# Fitting a minibinder to a bacterial DinB-like protein

A proline sits in a loop of the target, a bacterial DinB-like domain-containing protein, with methionines and acidic residues on the helices to either side. An 87-residue minibinder lies across this surface, using its third and fourth helices.

Target sequence: MSQRVDDIVKRFRSLSDEVIAFVESLSDEDWTRVCEWEQWTVGVTARHLGAGHFAIFSMTDMIVRGEELPQLTMDQVNEMSKEDARAHADCTKEEALEYLRTNSARMAEFISALSDDDLDRKSHMPAFGGEFTSEQFMEFIIFENAVQHFNSMKAAVAI

Starting binder sequence: MRRRRIADLSQEEFRRFVEELAEAGGLSDEAFDRYVAGISPKDEFAVQRFLFKAMARASKTISDEEERKEFLDFLYRKLIYGELPPD

Computed backbone of the complex, before any changes:
Amino acid sequence: MSQRVDDIVKRFRSLSDEVIAFVESLSDEDWTRVCEWEQWTVGVTARHLGAGHFAIFSMTDMIVRGEELPQLTMDQVNEMSKEDARAHADCTKEEALEYLRTNSARMAEFISALSDDDLDRKSHMPAFGGEFTSEQFMEFIIFENAVQHFNSMKAAVAI
Amino acid sequence: MRRRRIADLSQEEFRRFVEELAEAGGLSDEAFDRYVAGISPKDEFAVQRFLFKAMARASKTISDEEERKEFLDFLYRKLIYGELPPD
Repeated sequence: MSQRVDDIVKRFRSLSDEVIAFVESLSDEDWTRVCEWEQWTVGVTARHLGAGHFAIFSMTDMIVRGEELPQLTMDQVNEMSKEDARAHADCTKEEALEYLRTNSARMAEFISALSDDDLDRKSHMPAFGGEFTSEQFMEFIIFENAVQHFNSMKAAVAI
Repeated sequence: MRRRRIADLSQEEFRRFVEELAEAGGLSDEAFDRYVAGISPKDEFAVQRFLFKAMARASKTISDEEERKEFLDFLYRKLIYGELPPD
């Protein structure tokens, strides 16, 4: 495992451990509070992190293998997220934790198996800035967007 | 009547579902054969990856803009719900 890969794995494990611990600590009241940015409950947002962001290895693996990604616009990605949230509005804490725990482990294993060449593999999609490397894609989805959701959840329960 | 989930399909039913998607989306027979042979419908990751591949292929092969949008909408509903169409 290269130093680049090792650093990414460590950042991801640190983030995922913190998210999981936070979700474990939520009360039933916390679960139903609304995240201002998303306009989703904390529960829906927690599930979205676990089932979506922590599962991004499925699309990232396509980049690494040189396979073309679906050519989605940001509007299409946002609409998919809204429909996903609506479809799973009744997710329980235990269901969300199962996604978070299972998919974070899968994601960490996926990252750990990458090479530096894999990190530099380029792809494109109209969403997410057009052209990007697999490393930039993970940076955007996990270390930017997932953190934005996490901060939104923390803000919602602080009230 | 409740919609059937992809995860509840037998291997034979799943193969037929993938064949129907391949025909509708212009997937190659080669890509279809390799993927069907290696996928369990109960493997959520493998099914998700297949649906992303189908969306990528449809982005290139369906020339009519409205038809392409409708097929992409259909595929991402499968990602979201994990269900077959009601009819």

All structures and binding outcomes here are computed, and none is measured. Each step mutates the parent sequence, meaning the best design so far, and mutations carry forward only when the variant improves on it.

## Helix 3 and the target's loop

Step 1 makes S59->Q in helix 3 and Y76->K in helix 4. The predicted change in binding is an increase. Like the serine, Q59 hydrogen-bonds to the backbone of target Q71, and its longer side chain also reaches target P70. K76 rests against target M80, as the tyrosine does. Nearby, binder F52 gains contact with target P70, while binder R49 meets target M62 but loses its salt bridge to target E67. Both mutations carry forward, though neither can be credited separately.

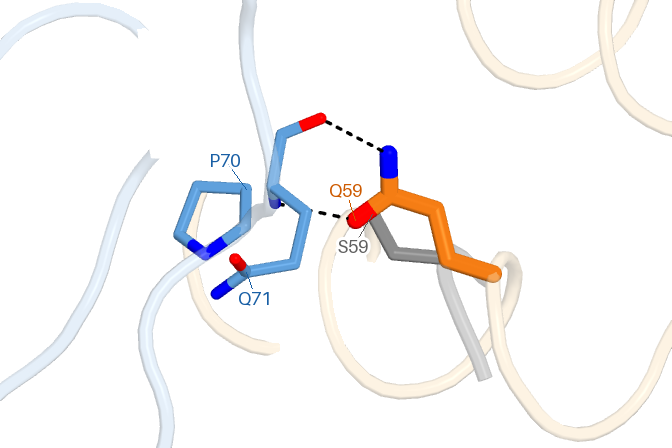
S59->Q beside target P70 and Q71, with the old side chain gray, the new one orange and target residues blue. The close-ups each come from a single predicted structure, whose polar contacts are dashed; the discussion ignores those that don't recur across predictions.

Step 2 is R49->K. This variant's modelled affinity probably rises above that of the parent sequence. Both side chains pair with target D61, touch target M62 and sit near the like charge of target R65. Lysine also restores the salt bridge to target E67, so it may fit between the acidic groups better than arginine does. K49 is kept.

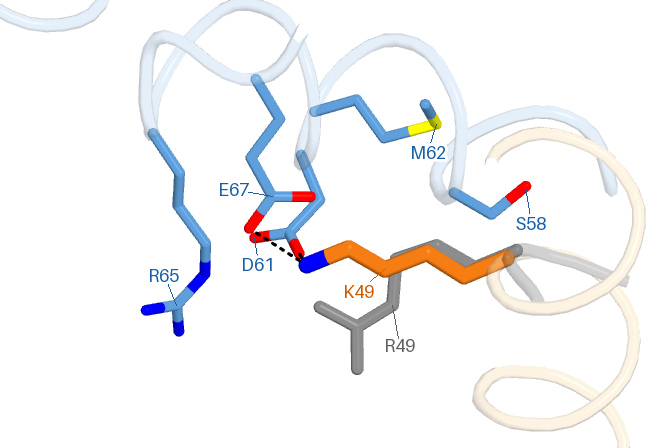
R49->K among target S58, D61, M62, R65 and E67.

Step 3 combines M55->Y and Q59->H, which are predicted to make the binder much looser than the parent sequence. Y55 retains methionine's contact with target P70 and adds target L72. H59, however, loses the hydrogen bond to the backbone of target Q71 and only grazes that residue. The lost bond or the bulk of tyrosine could be responsible.

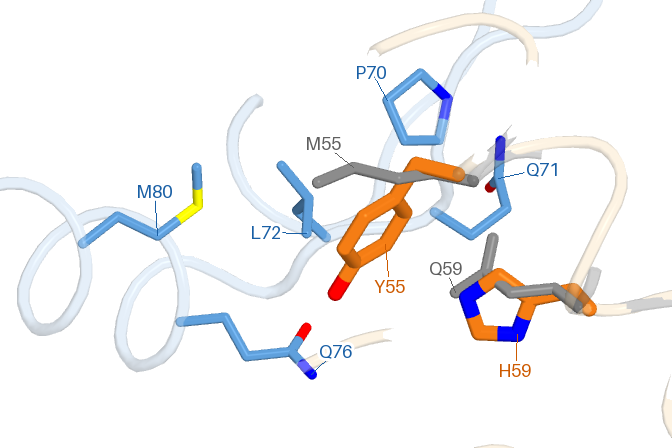
M55->Y and Q59->H near target P70, Q71 and L72.

## Around the target's methionines

Step 4 tries F52->W, and the computed binding shows essentially no change. Phenylalanine nestles among target I56, M59, M62 and P70. Tryptophan exchanges target I56 for M80 and hydrogen-bonds to target S58, while binder Q48 loses its packing against that serine. Gains and losses seem to cancel, so F52 stays.

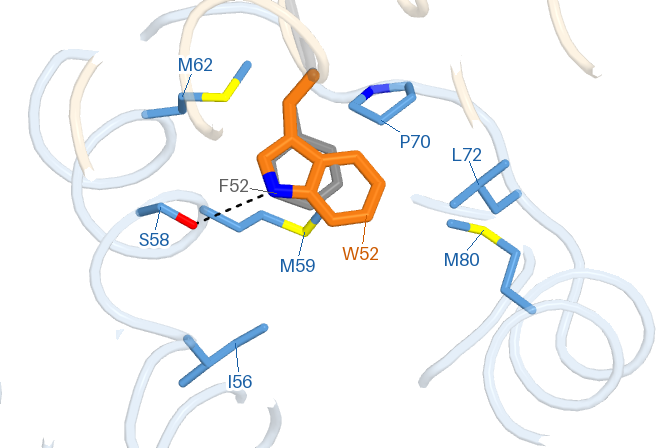
F52->W among target I56, S58, M59, M62, P70 and M80.

In step 5, the K53->W variant's predicted affinity probably stays level with that of the parent sequence. Lysine lies against target M62 and forms a salt bridge with target E67, whereas tryptophan only brushes them. Meanwhile, binder Y35 gains a hydrogen bond and packing with target E67, and binder K49 touches target S58. These contacts may compensate, or the salt bridge may contribute little. The parent sequence is unchanged.

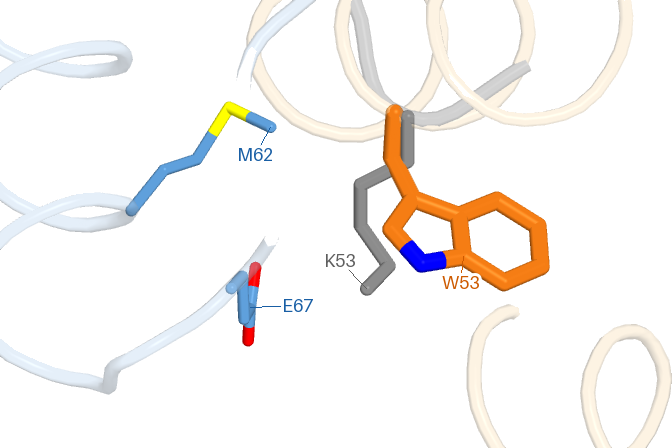
K53->W beside target M62 and E67.

## The early turns of helix 3

In step 6, K49->M likely makes the modelled binder looser than the parent sequence. Methionine lies against target S58 and D61 but, having no charge, cannot keep lysine's salt bridges to target D61 and E67. Binder F52 also loses touch with target I56. The two side chains are similar in length, which points to the missing charge as the cause.

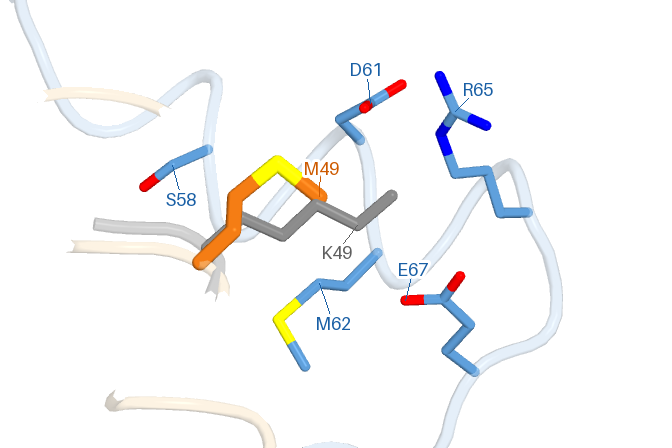
K49->M among target S58, D61, M62, R65 and E67.

Step 7 makes F45->M, and the predicted effect on binding is a decrease. Methionine touches the same target residues as phenylalanine, namely F57, S58 and D61, although binder Q48 loses its packing against target S58. The contacts explain little here. A rigid ring may cover this surface better than a flexible chain, which gives up more freedom when it binds.

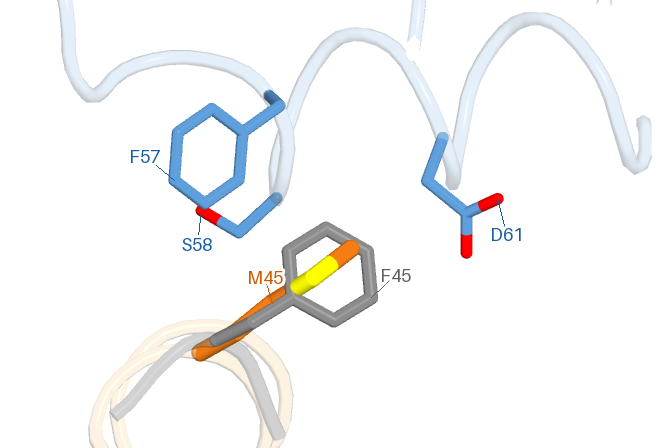
F45->M beside target F57, S58 and D61.

Step 8 pairs E44->L with K49->M. The variant's predicted affinity probably sinks far below that of the parent sequence. No reliable placement on the target emerges, so its contacts are unknown. In the parent sequence, E44 forms a salt bridge with target R106, and K49 pairs with target D61 and E67. The drop exceeds that for K49->M alone, suggesting that E44 contributes too, at least once the lysine is gone.

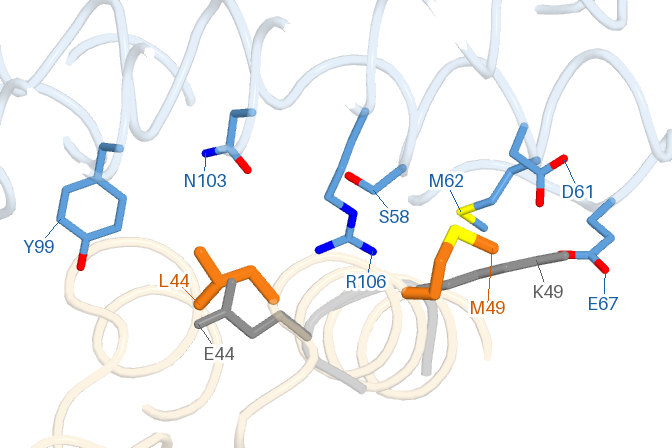
E44->L and K49->M with target D61, E67, Y99, N103 and R106.

In step 9, F45->R is expected to make the binder much looser than the parent sequence. Arginine still touches target F57 and has a backbone hydrogen bond with target S58, but it loses the ring's packing against target S58 and D61. Binder F52 also shifts from target I56 to S58. The new positive charge lies close to target R106, and repulsion may explain why arginine fares worse than methionine.

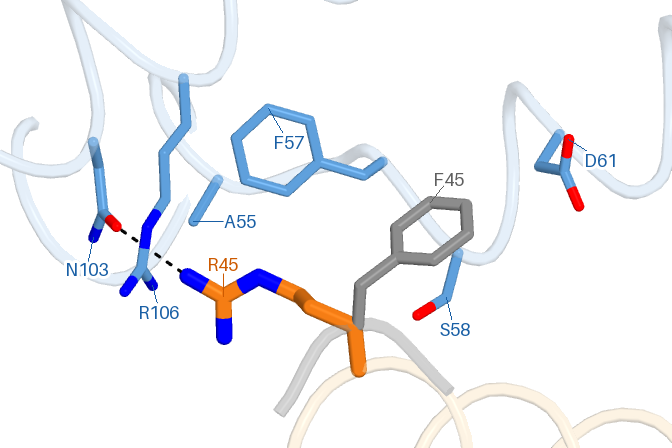
F45->R near target F57, S58, D61 and R106.

Step 10 tries K49->N, for which the computed change in binding is a decrease. The short, neutral asparagine touches target S58 and gives up the salt bridges to target D61 and E67. Binder K53 gains packing against target E67, while binder F52 loses target P70. Polar and nonpolar neutral replacements both fall short, strengthening the case for a positive charge here.

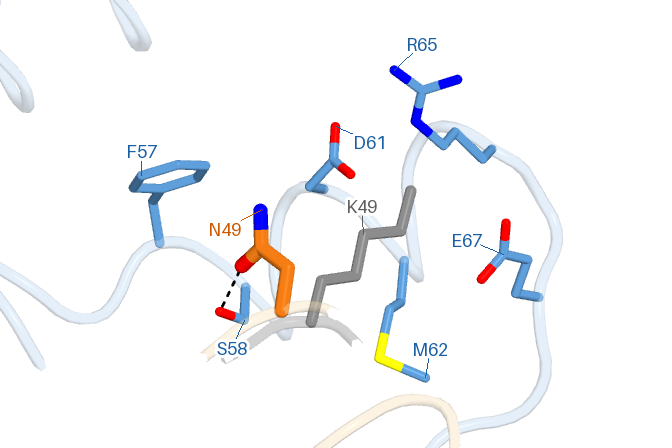
K49->N among target S58, D61, M62, R65 and E67.

## Along the binding face of helix 3

Step 11 combines F52->K and K60->R. This variant's modelled affinity probably falls far below that of the parent sequence, and its position on the target is too uncertain to describe contacts. Arginine preserves the charge with which K60 pairs with target E68. Lysine at 52, however, replaces a ring surrounded by nonpolar target side chains. Burying a charge is costly, so F52->K is the likelier cause, though it is not tested alone.

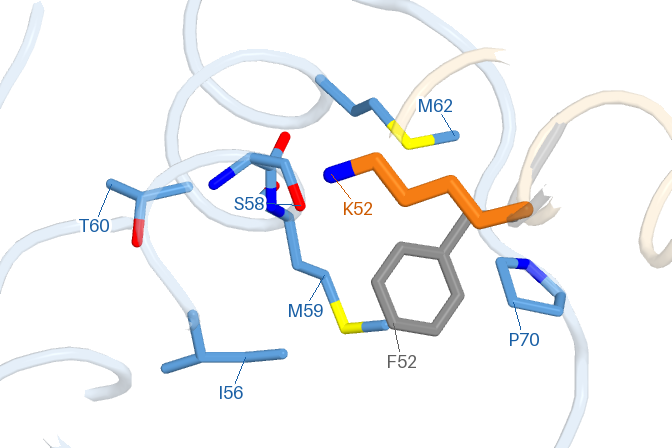
F52->K, with the variant overlaid on the earlier design's pose, near target I56, M59, M62 and P70.

In step 12, F45->L and Q48->L likely make a much looser binder than the parent sequence, according to the prediction. L45 keeps target F57 and S58 but no longer reaches target D61. L48 still touches target S58 but cannot form glutamine's hydrogen bond to it, and binder F52 loses target I56. Both the reduced coverage and the lost bond may matter.

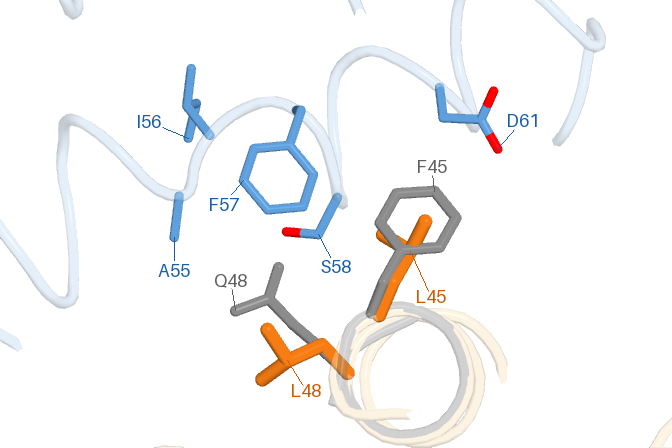
F45->L and Q48->L beside target I56, F57, S58 and D61.

Step 13 makes E44->Q and Q59->R, and the predicted result is a large decrease in binding. The variant has no dependable bound arrangement. Glutamine at 44 removes the charge that pairs with target R106, while arginine at 59 replaces the amide that bonds to the backbone of target Q71. Either change could unsettle the helix's placement.

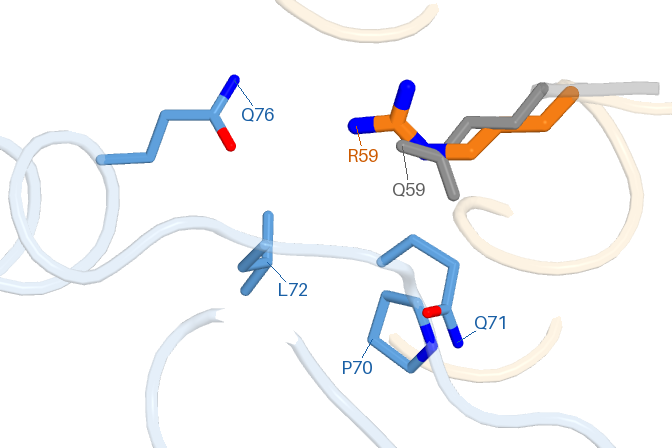
Q59->R near target P70, Q71, L72 and Q76.

In step 14, the M55->Q variant's computed affinity probably drops far below that of the parent sequence. Both side chains touch target P70, so the contacts alone do not explain the loss. Plausibly, methionine's nonpolar end suits the proline ring, whereas an amide must shed water there without gaining a hydrogen bond in return.

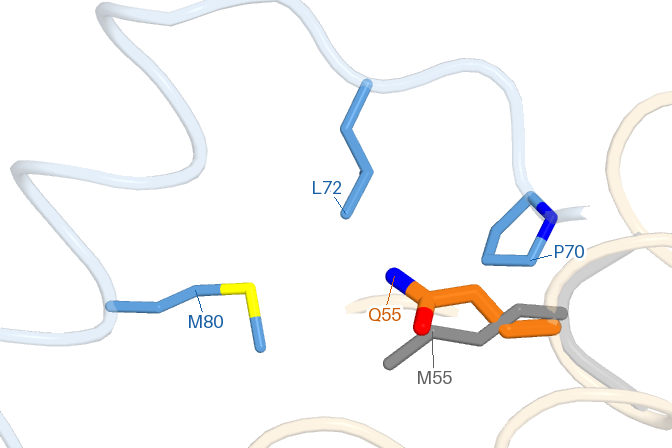
M55->Q beside target P70, L72 and M80.

## Helix 4 and the neighbouring helices

Step 15 joins F45->M with I80->Y, which together are predicted to make the binder looser than the parent sequence. Y80 keeps isoleucine's contacts with target E83 and D84 and extends to target A87 and H88. M45 has the same neighbours as phenylalanine, binder K49 gains target S58, and binder K53 loses target M62. The outcome resembles that of F45->M alone, so tyrosine's wider reach brings no evident rescue.

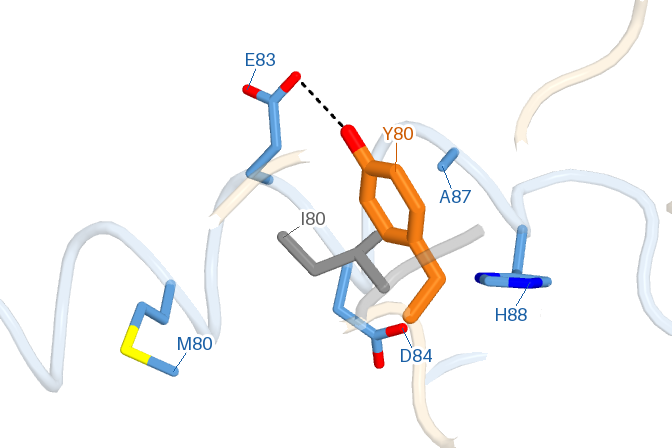
I80->Y among target M80, E83, D84, A87 and H88.

Step 16 tries A56->F with R77->E, and the modelled change in binding is a large decrease. Alanine touches target P70, while phenylalanine spreads onto target E68 and L69 as well, and binder K60 loses its salt bridge to target E68. E77 gives up arginine's salt bridge to target E83 and finds no lasting partner. Crowding at the loop and charge reversal near an acidic helix are both possible causes.

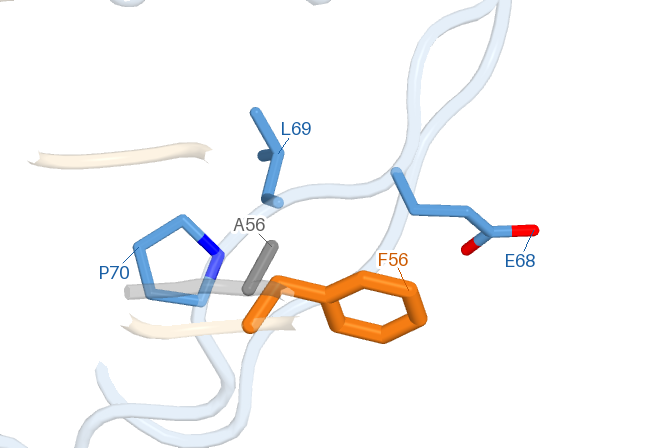
A56->F beside target E68, L69 and P70.

In step 17, the K53->L variant's predicted affinity probably climbs above that of the parent sequence. Leucine gives up the salt bridge to target E67 but sits against both that residue and target M62. Exposed salt bridges often add little because water competes for the charges. Snug packing may matter more here, which also fits the lack of gain from tryptophan's glancing contact. L53 carries forward.

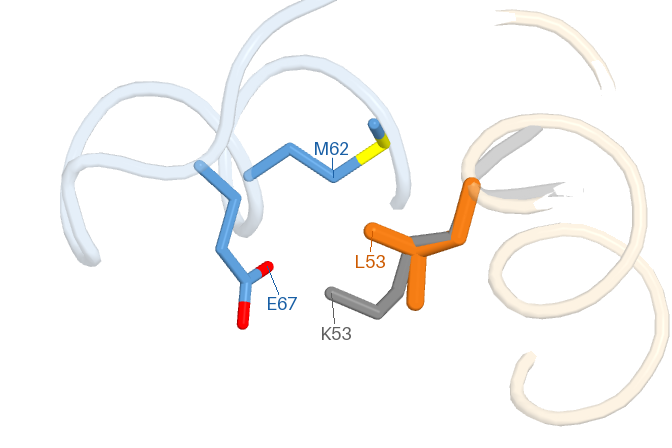
K53->L beside target M62 and E67.

In step 18, D33->A in helix 2 likely makes the modelled binder looser than the parent sequence. Neither residue has a lasting contact with the target, so the interface offers no explanation. An effect on the binder's own fold is possible. D33 stays.

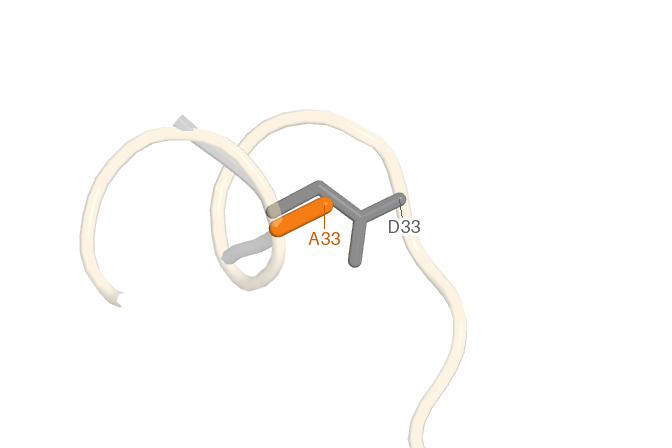
D33->A, with no target residue near enough to draw.

## The interface as a whole

The best design comes from step 17 and carries R49->K, K53->L, S59->Q and Y76->K. It is predicted to bind far better than the starting design, and its interface is modelled with confidence.

Final binder sequence: MRRRRIADLSQEEFRRFVEELAEAGGLSDEAFDRYVAGISPKDEFAVQKFLFLAMARAQKTISDEEERKEFLDFLKRKLIYGELPPD

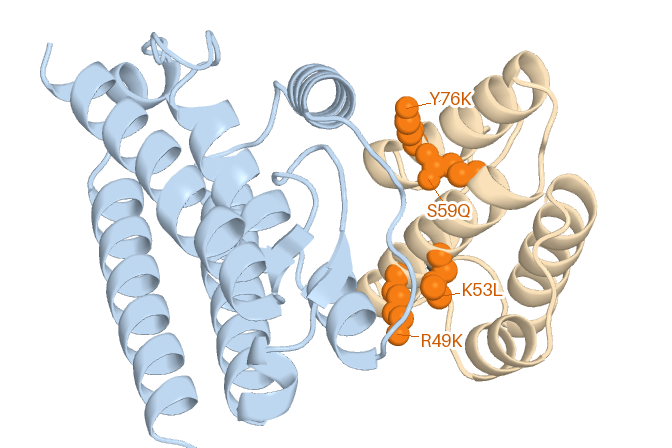
The final complex, with the target pale blue, the binder pale orange and side chains that differ from the start as orange spheres.

The predictions favor a nonpolar stripe along binder helix 3. It includes phenylalanine at 45 against target F57, and an aromatic ring at 52 among target M59, M62 and P70, where tryptophan does about as well as phenylalanine. Leucine at 53 meets target M62, and methionine at 55 covers target P70.

Beside this stripe, they favor lysine at 49, pairing with target D61 and E67. Evidence from combined mutations, which is less certain, supports keeping binder E44, the small A56, Q48 for its hydrogen bond to target S58, and Q59 for its bond to the backbone of target Q71. Binder K60 pairs with target E68, while binder K76, I80 and Y81 lie along the target helix bearing M80 and E83, though their individual contributions are untested.

The predictions argue against a positive charge at binder position 45, a neutral residue at 49, a polar amide at 55 and, less directly, a charge at 52. They also give no reason to add bulk simply to touch more of the target, and instead favor side chains whose size and chemistry match their immediate neighbours.